# Tuning a minibinder against a plasmid stabilization system protein

The target is a plasmid stabilization system protein from Owenweeksia hongkongensis, possibly one domain of it.

Target sequence: MEGYREIYWESLAQAKLNKVLLYLLENWEGKHATQFFDKLNGIVKKLARNPEIGTRIGPTQGSYSFPYSYYRVVYHFDKEKLIVTNFIDMRSSEELK

Starting binder: MTEEEIVDEILRPTASMFSEEWRERNEPRLRALVREAIREQGGPGASLWDIQYTYLRLFFERQ

The predicted pose of the binder on its target:
């Protein structure tokens, strides 16, 4: 496989992903949950290869976001790692940061 | 990391997806799924994200 950055999820982002996955398990057929998760994995791997395709959040922190469905993946990166720091439901009042 | 350490590292952050009672009843099954995900990814050297993703995909497919 071509090399790309290792993918890490910080605890906040992981907790938010867990809530979405639980919602899918409770309210949707397994096929829809699988499709959601497959697409998310594809996006995160695309960002691991080319993280600059996202939208920068503020000039000094190097944080980025990338849209997926009703959510935004918030992340930062270096040469070796892609670190997902938040997973925000854009229908909520939570601010992008 | 050992295989058992990886199994713990996958189950800990995903535990909140299940009630505590259900998780305790089903823990051997969940651990077996994580071990299956490790094998599907080619062994314990695979990234933790790839193992977690594979584990949850197997879980969803078998619901």
């Amino acid at each position: 496989m071509e090399g790309y950055r290792e993918i890490y999820w910080e605890s906040l982002a992981q907790a938010k992903l867990n809530k979405v996955l639980l919602y899918l398990l409770e309210n949707w057929e397994g096929k829809h949950a699988t499709q959601f998760f497959d697409k998310l994995n594809g996006i995160v791997k695309k960002l691991a290869r080319n993280p600059e395709i996202g939208t920068r959040i503020g000039p000094t922190q190097g944080s980025y976001s990338f849209p997926y469905s009703y959510y935004r993946v918030v992340y930062h990166f270096d040469k070796e790692k892609l670190i997902v720091t938040n997973f925000i439901d854009m229908r909520s009042s939570e601010e992008l940061k | 990391m050992t295989e058992e350490e990886i199994v713990d590292e996958i189950l800990r952050p995903t535990a909140s997806m299940f009630s505590e009672e259900w998780r305790e009843r089903n823990e051997p099954r969940l651990r077996a799924l994580v071990r299956e995900a490790i094998r599907e990814q080619g062994g314990p050297g695979a990234s933790l994200w790839d193992i977690q993703y594979t584990y949850l995909r197997l879980f969803f497919e078998r619901q």

The 63-residue binder sits mainly on its third helix. Its W49 lies against target I7, W9, L17 and F37, while its Y53, L56, F59 and F60 cover a largely hydrophobic stretch including target L21, L25 and F37. Binder D50 and R57 form salt bridges with target K45 and D38, and the first helix meets target Q14, N18 and L21.

Every structure and binding effect here is a call from a prediction model, not a measurement. All substitutions are in the binder, and each candidate is compared with the baseline, the best design so far.

## Y to E at position 53, F to E at position 60

This pair is predicted to be very harmful. Y53 hydrogen-bonds to target D38, and both rings cover target F37. The candidate cannot be placed reliably, plausibly because carboxylates suit neither a greasy surface nor an acidic neighbor.

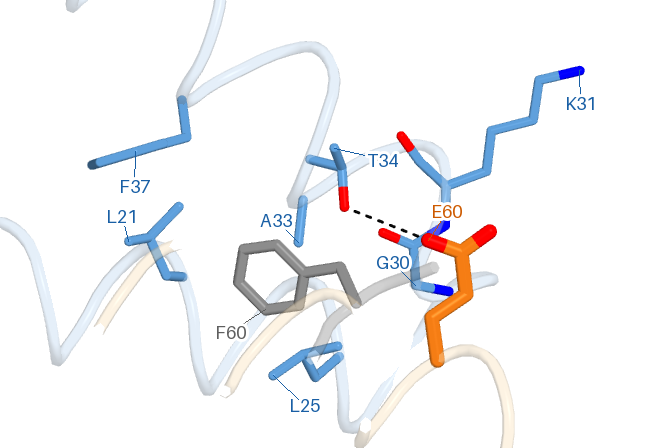
F to E at position 60 near target L21, L25 and F37, with the old side chain gray, the new one orange and target residues blue. Only one of the repeated predictions is pictured each time, with dashes for its possible hydrogen bonds; the discussion ignores those that don't recur across predictions.

## E to R at position 40, F to L at position 60

The candidate is expected to be a stronger binder and becomes the baseline. L60 keeps the ring's contacts with target L21, L25, A33 and F37 and adds T34, although the first helix loses hydrogen bonds to target N18. Position 40 stays off the interface, so a better leucine fit is the likelier, unisolated, explanation.

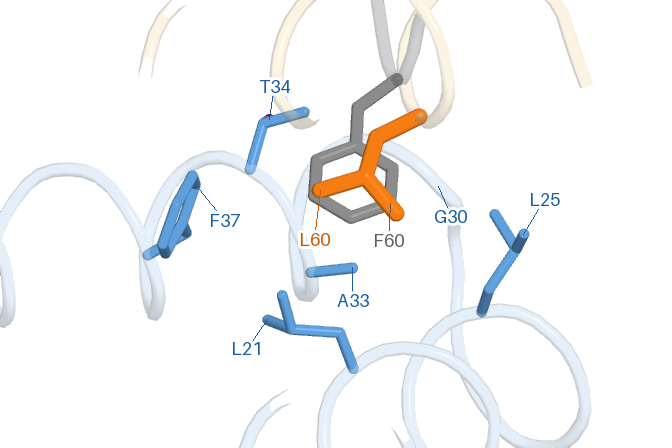
F to L at position 60, with target L21, L25, A33, T34 and F37.

## W to Y at position 49, E to I at position 61

These are predicted to be harmless, without a gain, so the baseline stays. Y49 retains target I7, W9 and the hydrogen bond to N41, trading F37 for K45, while binder D50 loses its salt bridge. Another hydrogen-bonding aromatic apparently serves here. Position 61 still only grazes target T34.

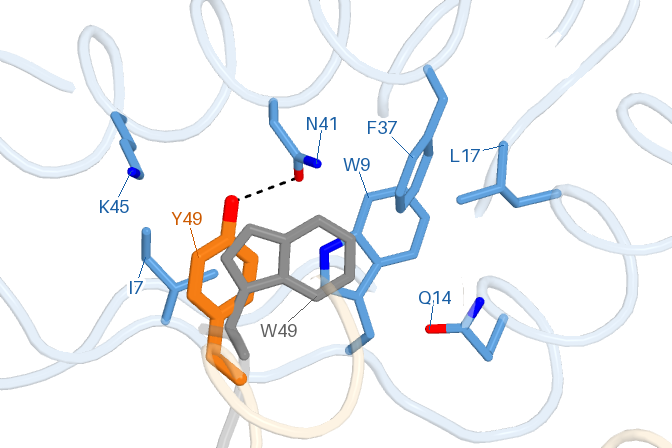
W to Y at position 49, with target I7, W9, F37, N41 and K45.

## Y to N at position 53, F to W at position 59, L to I at position 60

Expect a much weaker binder. N53 hydrogen-bonds to target N41 instead of D38, and I60 loses target L21. W59 reaches more surface, but binder W49 loses target F37 and N41, and the D50 salt bridge goes. Shrinking Y53 may unsettle its neighbors.

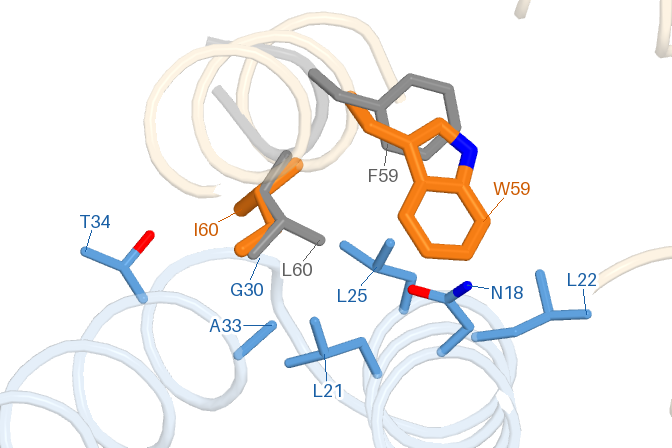
L to I at position 60 and F to W at position 59, with target N18, L21, L22 and L25.

## P to N at position 13, V to I at position 34, T to E at position 54

Together these are predicted to be very helpful, and all carry forward. N13 touches target Q14 as proline did, and hydrogen bonds to target N18 return from its backbone and from binder S16. Positions 34 and 54 make no lasting contact. Removing proline may let the first helix settle, but no substitution is isolated.

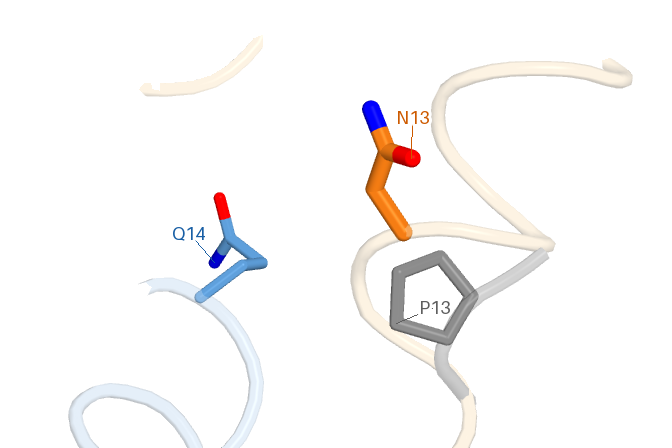
P to N at position 13 beside target Q14, with the old binder laid onto the new pose.

## S to H at position 16, M to F at position 17, Q to Y at position 52

The predicted effect is severely harmful. Rings replace S16 and M17, which meet target N18, and Q52, which hydrogen-bonds to target Q14. No dependable pose emerges, perhaps because this polar edge lacks room for them.

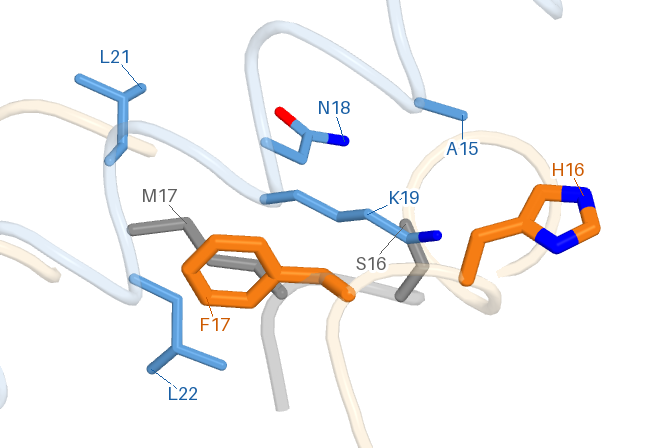
M to F at position 17 and S to H at position 16, with target A15, N18, L21 and L22.

## L to F at position 56, R to A at position 57, L to A at position 60

This candidate is expected to bind far more weakly. F56 spreads from target F37 onto L21, L25 and A33, but A57 gives up the salt bridge to target D38 and A60 only skims the surface leucine covered. The added ring seemingly cannot repay both truncations.

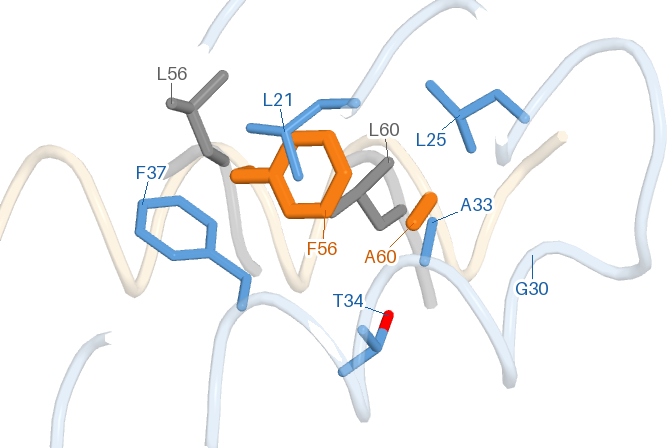
L to A at position 60 and L to F at position 56, with target L21, L25, A33 and F37.

## T to V at position 14, M to L at position 17, E to R at position 20

These are predicted to be strongly harmful. Yet L17 adds target L21 and L22 to methionine's N18 contact, V14 remains marginal, and position 20 stays clear of the target. The contacts don't explain the loss.

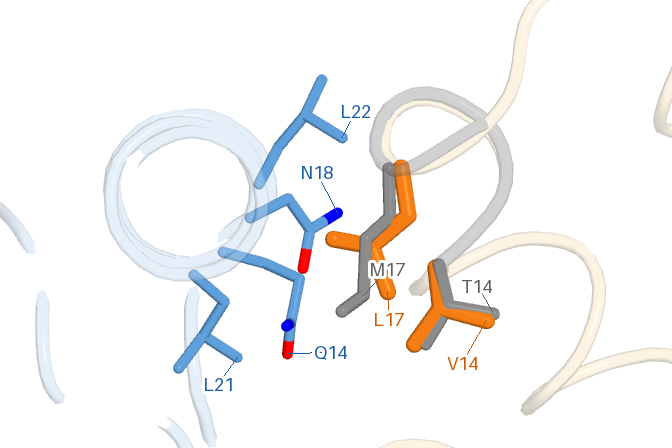
M to L at position 17 and T to V at position 14, with target Q14, N18, L21 and L22.

## M to H at position 17, Y to K at position 53, L to F at position 56

A far weaker binder is expected, and its placement is uncertain. Lysine could in principle pair with target D38, but lacks tyrosine's flat face for target F37. Losing M17 beside target N18 may also contribute.

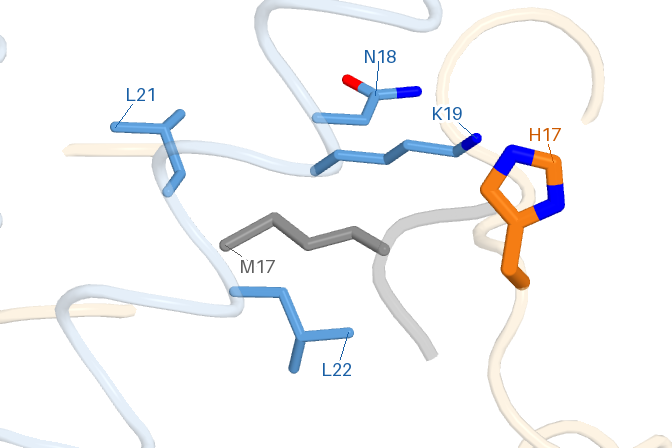
M to H at position 17 near target N18, L21 and L22, with the candidate laid onto the earlier design's pose.

## N to T at position 13, W to S at position 49, L to Y at position 56

This trio is predicted to do major harm and leaves no credible pose. Serine is too small to span target I7, W9 and F37 as tryptophan does, making it the leading suspect, though Y56 also brings a hydroxyl to a nonpolar site.

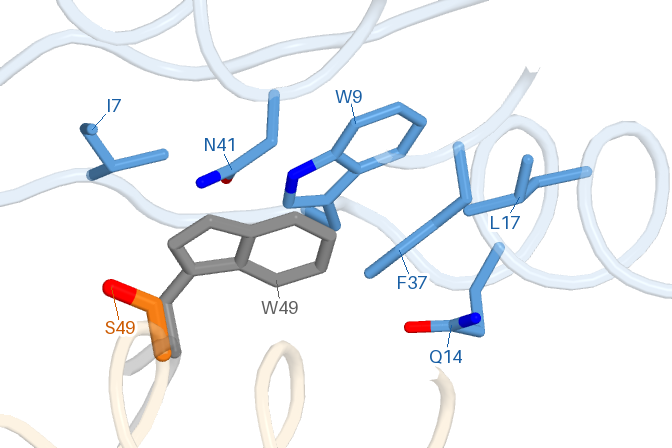
W to S at position 49, with target I7, W9, L17, F37 and N41.

## N to A at position 13, F to L at position 59, L to F at position 60

The candidate is expected to be a weaker binder. A13 preserves the target Q14 contact and the backbone bond to N18, which needs no particular side chain. F60 gains target L21 but loses T34, and binder L59 and Q63 both lose target L25, which may be the cost.

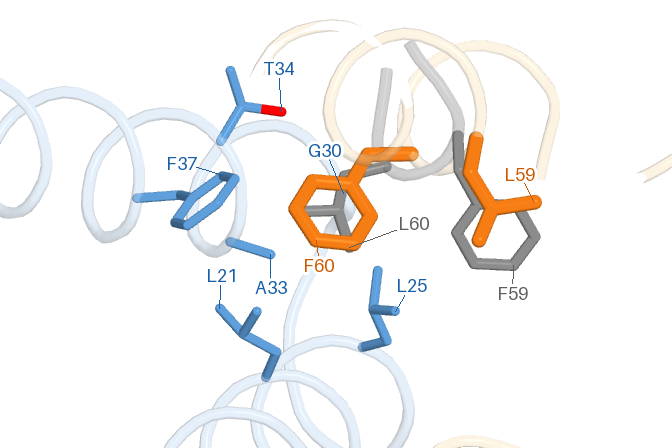
L to F at position 60 and F to L at position 59, with target L21, L25, T34 and F37.

## L to F at position 60, E to D at position 61

These are predicted to be harmful. F60 again swaps target T34 for L21, and binder Q63 again leaves target L25. D61 is as peripheral as glutamate, so the repeated pattern suggests the ring fits less well than leucine.

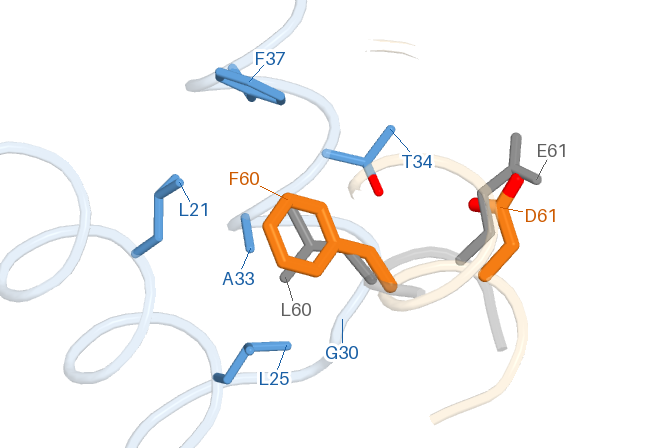
L to F at position 60 and E to D at position 61, with target L21, L25, A33 and T34.

## T to Q at position 14, L to F at position 56

The pair is predicted to be harmless but no improvement, and is not kept. Position 14 still just brushes target N18, while F56 holds target F37 and adds L21. Phenylalanine thus looks tolerable here, shifting suspicion to its companions in earlier candidates.

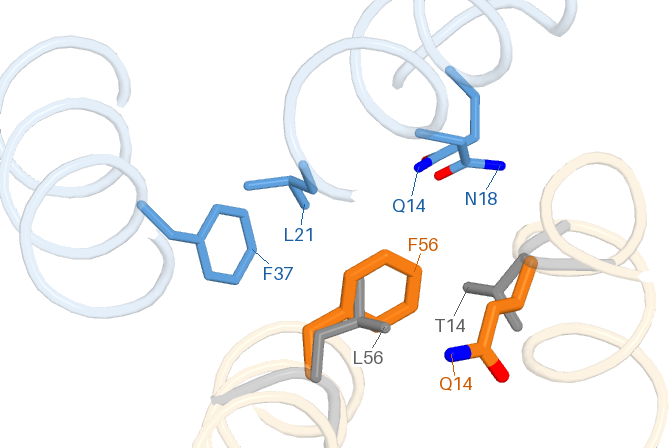
L to F at position 56 and T to Q at position 14, with target Q14, N18, L21 and F37.

## L to G at position 60, Q to L at position 63

Predicted binding is much weaker, with no trustworthy pose. Glycine removes the side chain covering target L25, A33, T34 and F37 and tends to loosen helices. Replacing Q63, which touches target L25, evidently offers no rescue.

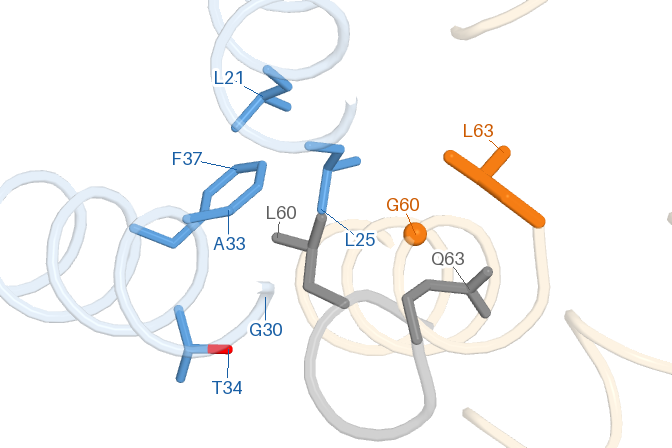
L to G at position 60 and Q to L at position 63, with target L25, A33, T34 and F37.

## M to Y at position 17, L to F at position 56

This combination is predicted to be highly harmful, and the model cannot settle on a pose. Since F56 is tolerated in another candidate, tyrosine is the likelier cause. The spot beside target N18 may need methionine's slim, flexible chain.

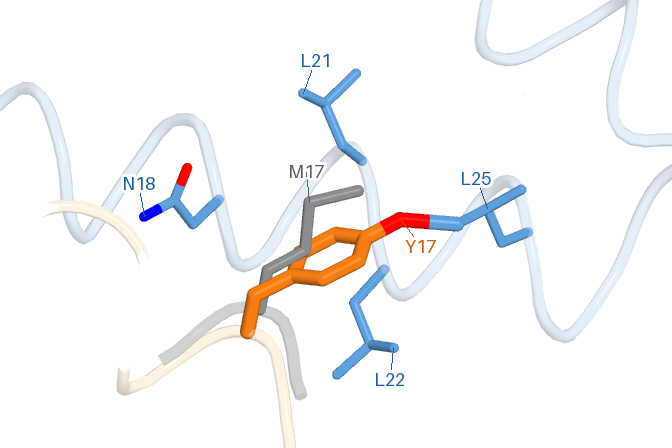
M to Y at position 17, with target N18, L21, L22 and L25.

## R to E at position 40, L to M at position 60

Expected binding is about unchanged, so the baseline stands. M60 keeps leucine's partners and adds target L21, suggesting either aliphatic chain fits. Position 40 remains away from the target, and binder R57 loses some packing against target D38.

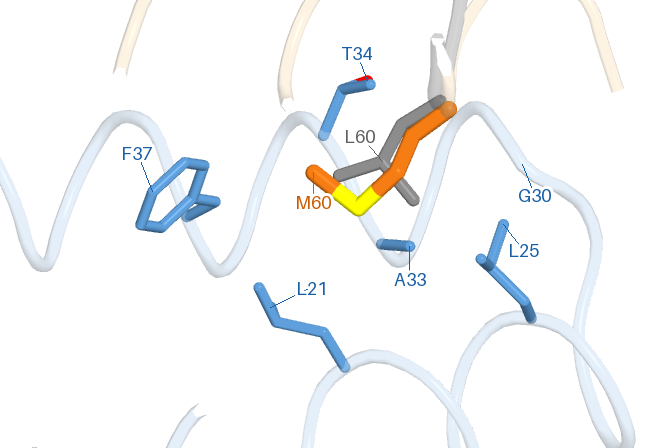
L to M at position 60, with target L21, L25, A33, T34 and F37.

## W to L at position 49, R to I at position 57

The candidate is expected to be a much weaker binder and has no convincing pose. Leucine cannot donate tryptophan's hydrogen bond to target N41, and isoleucine cannot form arginine's salt bridge with target D38. Hydrophobicity alone seems insufficient for at least one site.

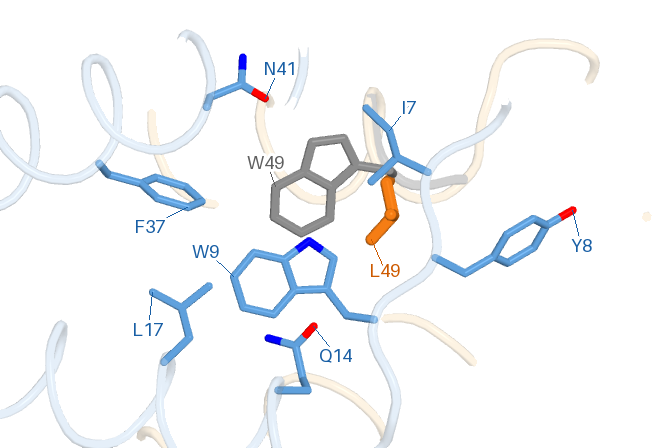
W to L at position 49 near target I7, W9, F37 and N41, with the candidate laid onto the earlier design's pose.

## V to I at position 7, F to L at position 59, E to M at position 61

These are predicted to be helpful and are kept. M61 rests against target T34, which glutamate only grazed, and position 7 stays off the interface. L59 largely withdraws from target L25, while binder F18 gains that contact, W49 reaches target L17 and L56 reaches target L21. The benefit may come from this shared repacking.

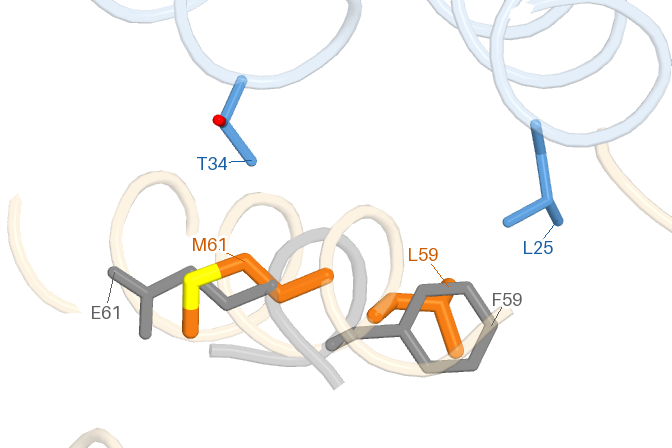
E to M at position 61 and F to L at position 59, with target L25 and T34.

## The resulting design and what the target wants

That last candidate is the best overall, predicted to bind far more strongly than the start, with a confidently modelled interface. It carries I7, N13, I34, R40, E54, L59, L60 and M61.

Final binder: MTEEEIIDEILRNTASMFSEEWRERNEPRLRALIREAIRRQGGPGASLWDIQYEYLRLLLMRQ

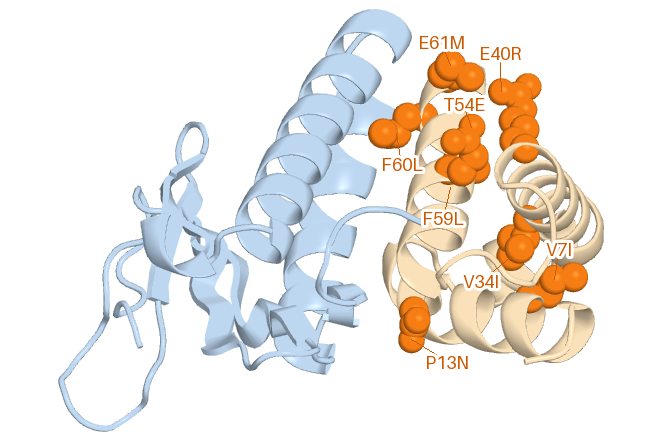
The final complex, with the target pale blue, the binder pale orange and side chains that differ from the start as orange spheres.

The predictions favor a third helix that combines hydrophobic coverage with specific polar partners. Binder position 49 suits a hydrogen-bonding aromatic, W or Y, against target I7, W9 and N41. Binder Y53 covers target F37 and bonds to D38, where R57 adds a salt bridge. Position 56 accepts L or F, and position 60 prefers L or M over target L25, A33, T34 and F37.

On the first helix, the favored arrangement has binder N13's backbone and S16 bonding to target N18, with M17 alongside. Every candidate replacing M17, Y53 or R57 is predicted to be far weaker, though each carries other substitutions too. The predictions argue for keeping those residues, and against small or purely aliphatic side chains at 49 and tiny, acidic or aromatic ones at 60.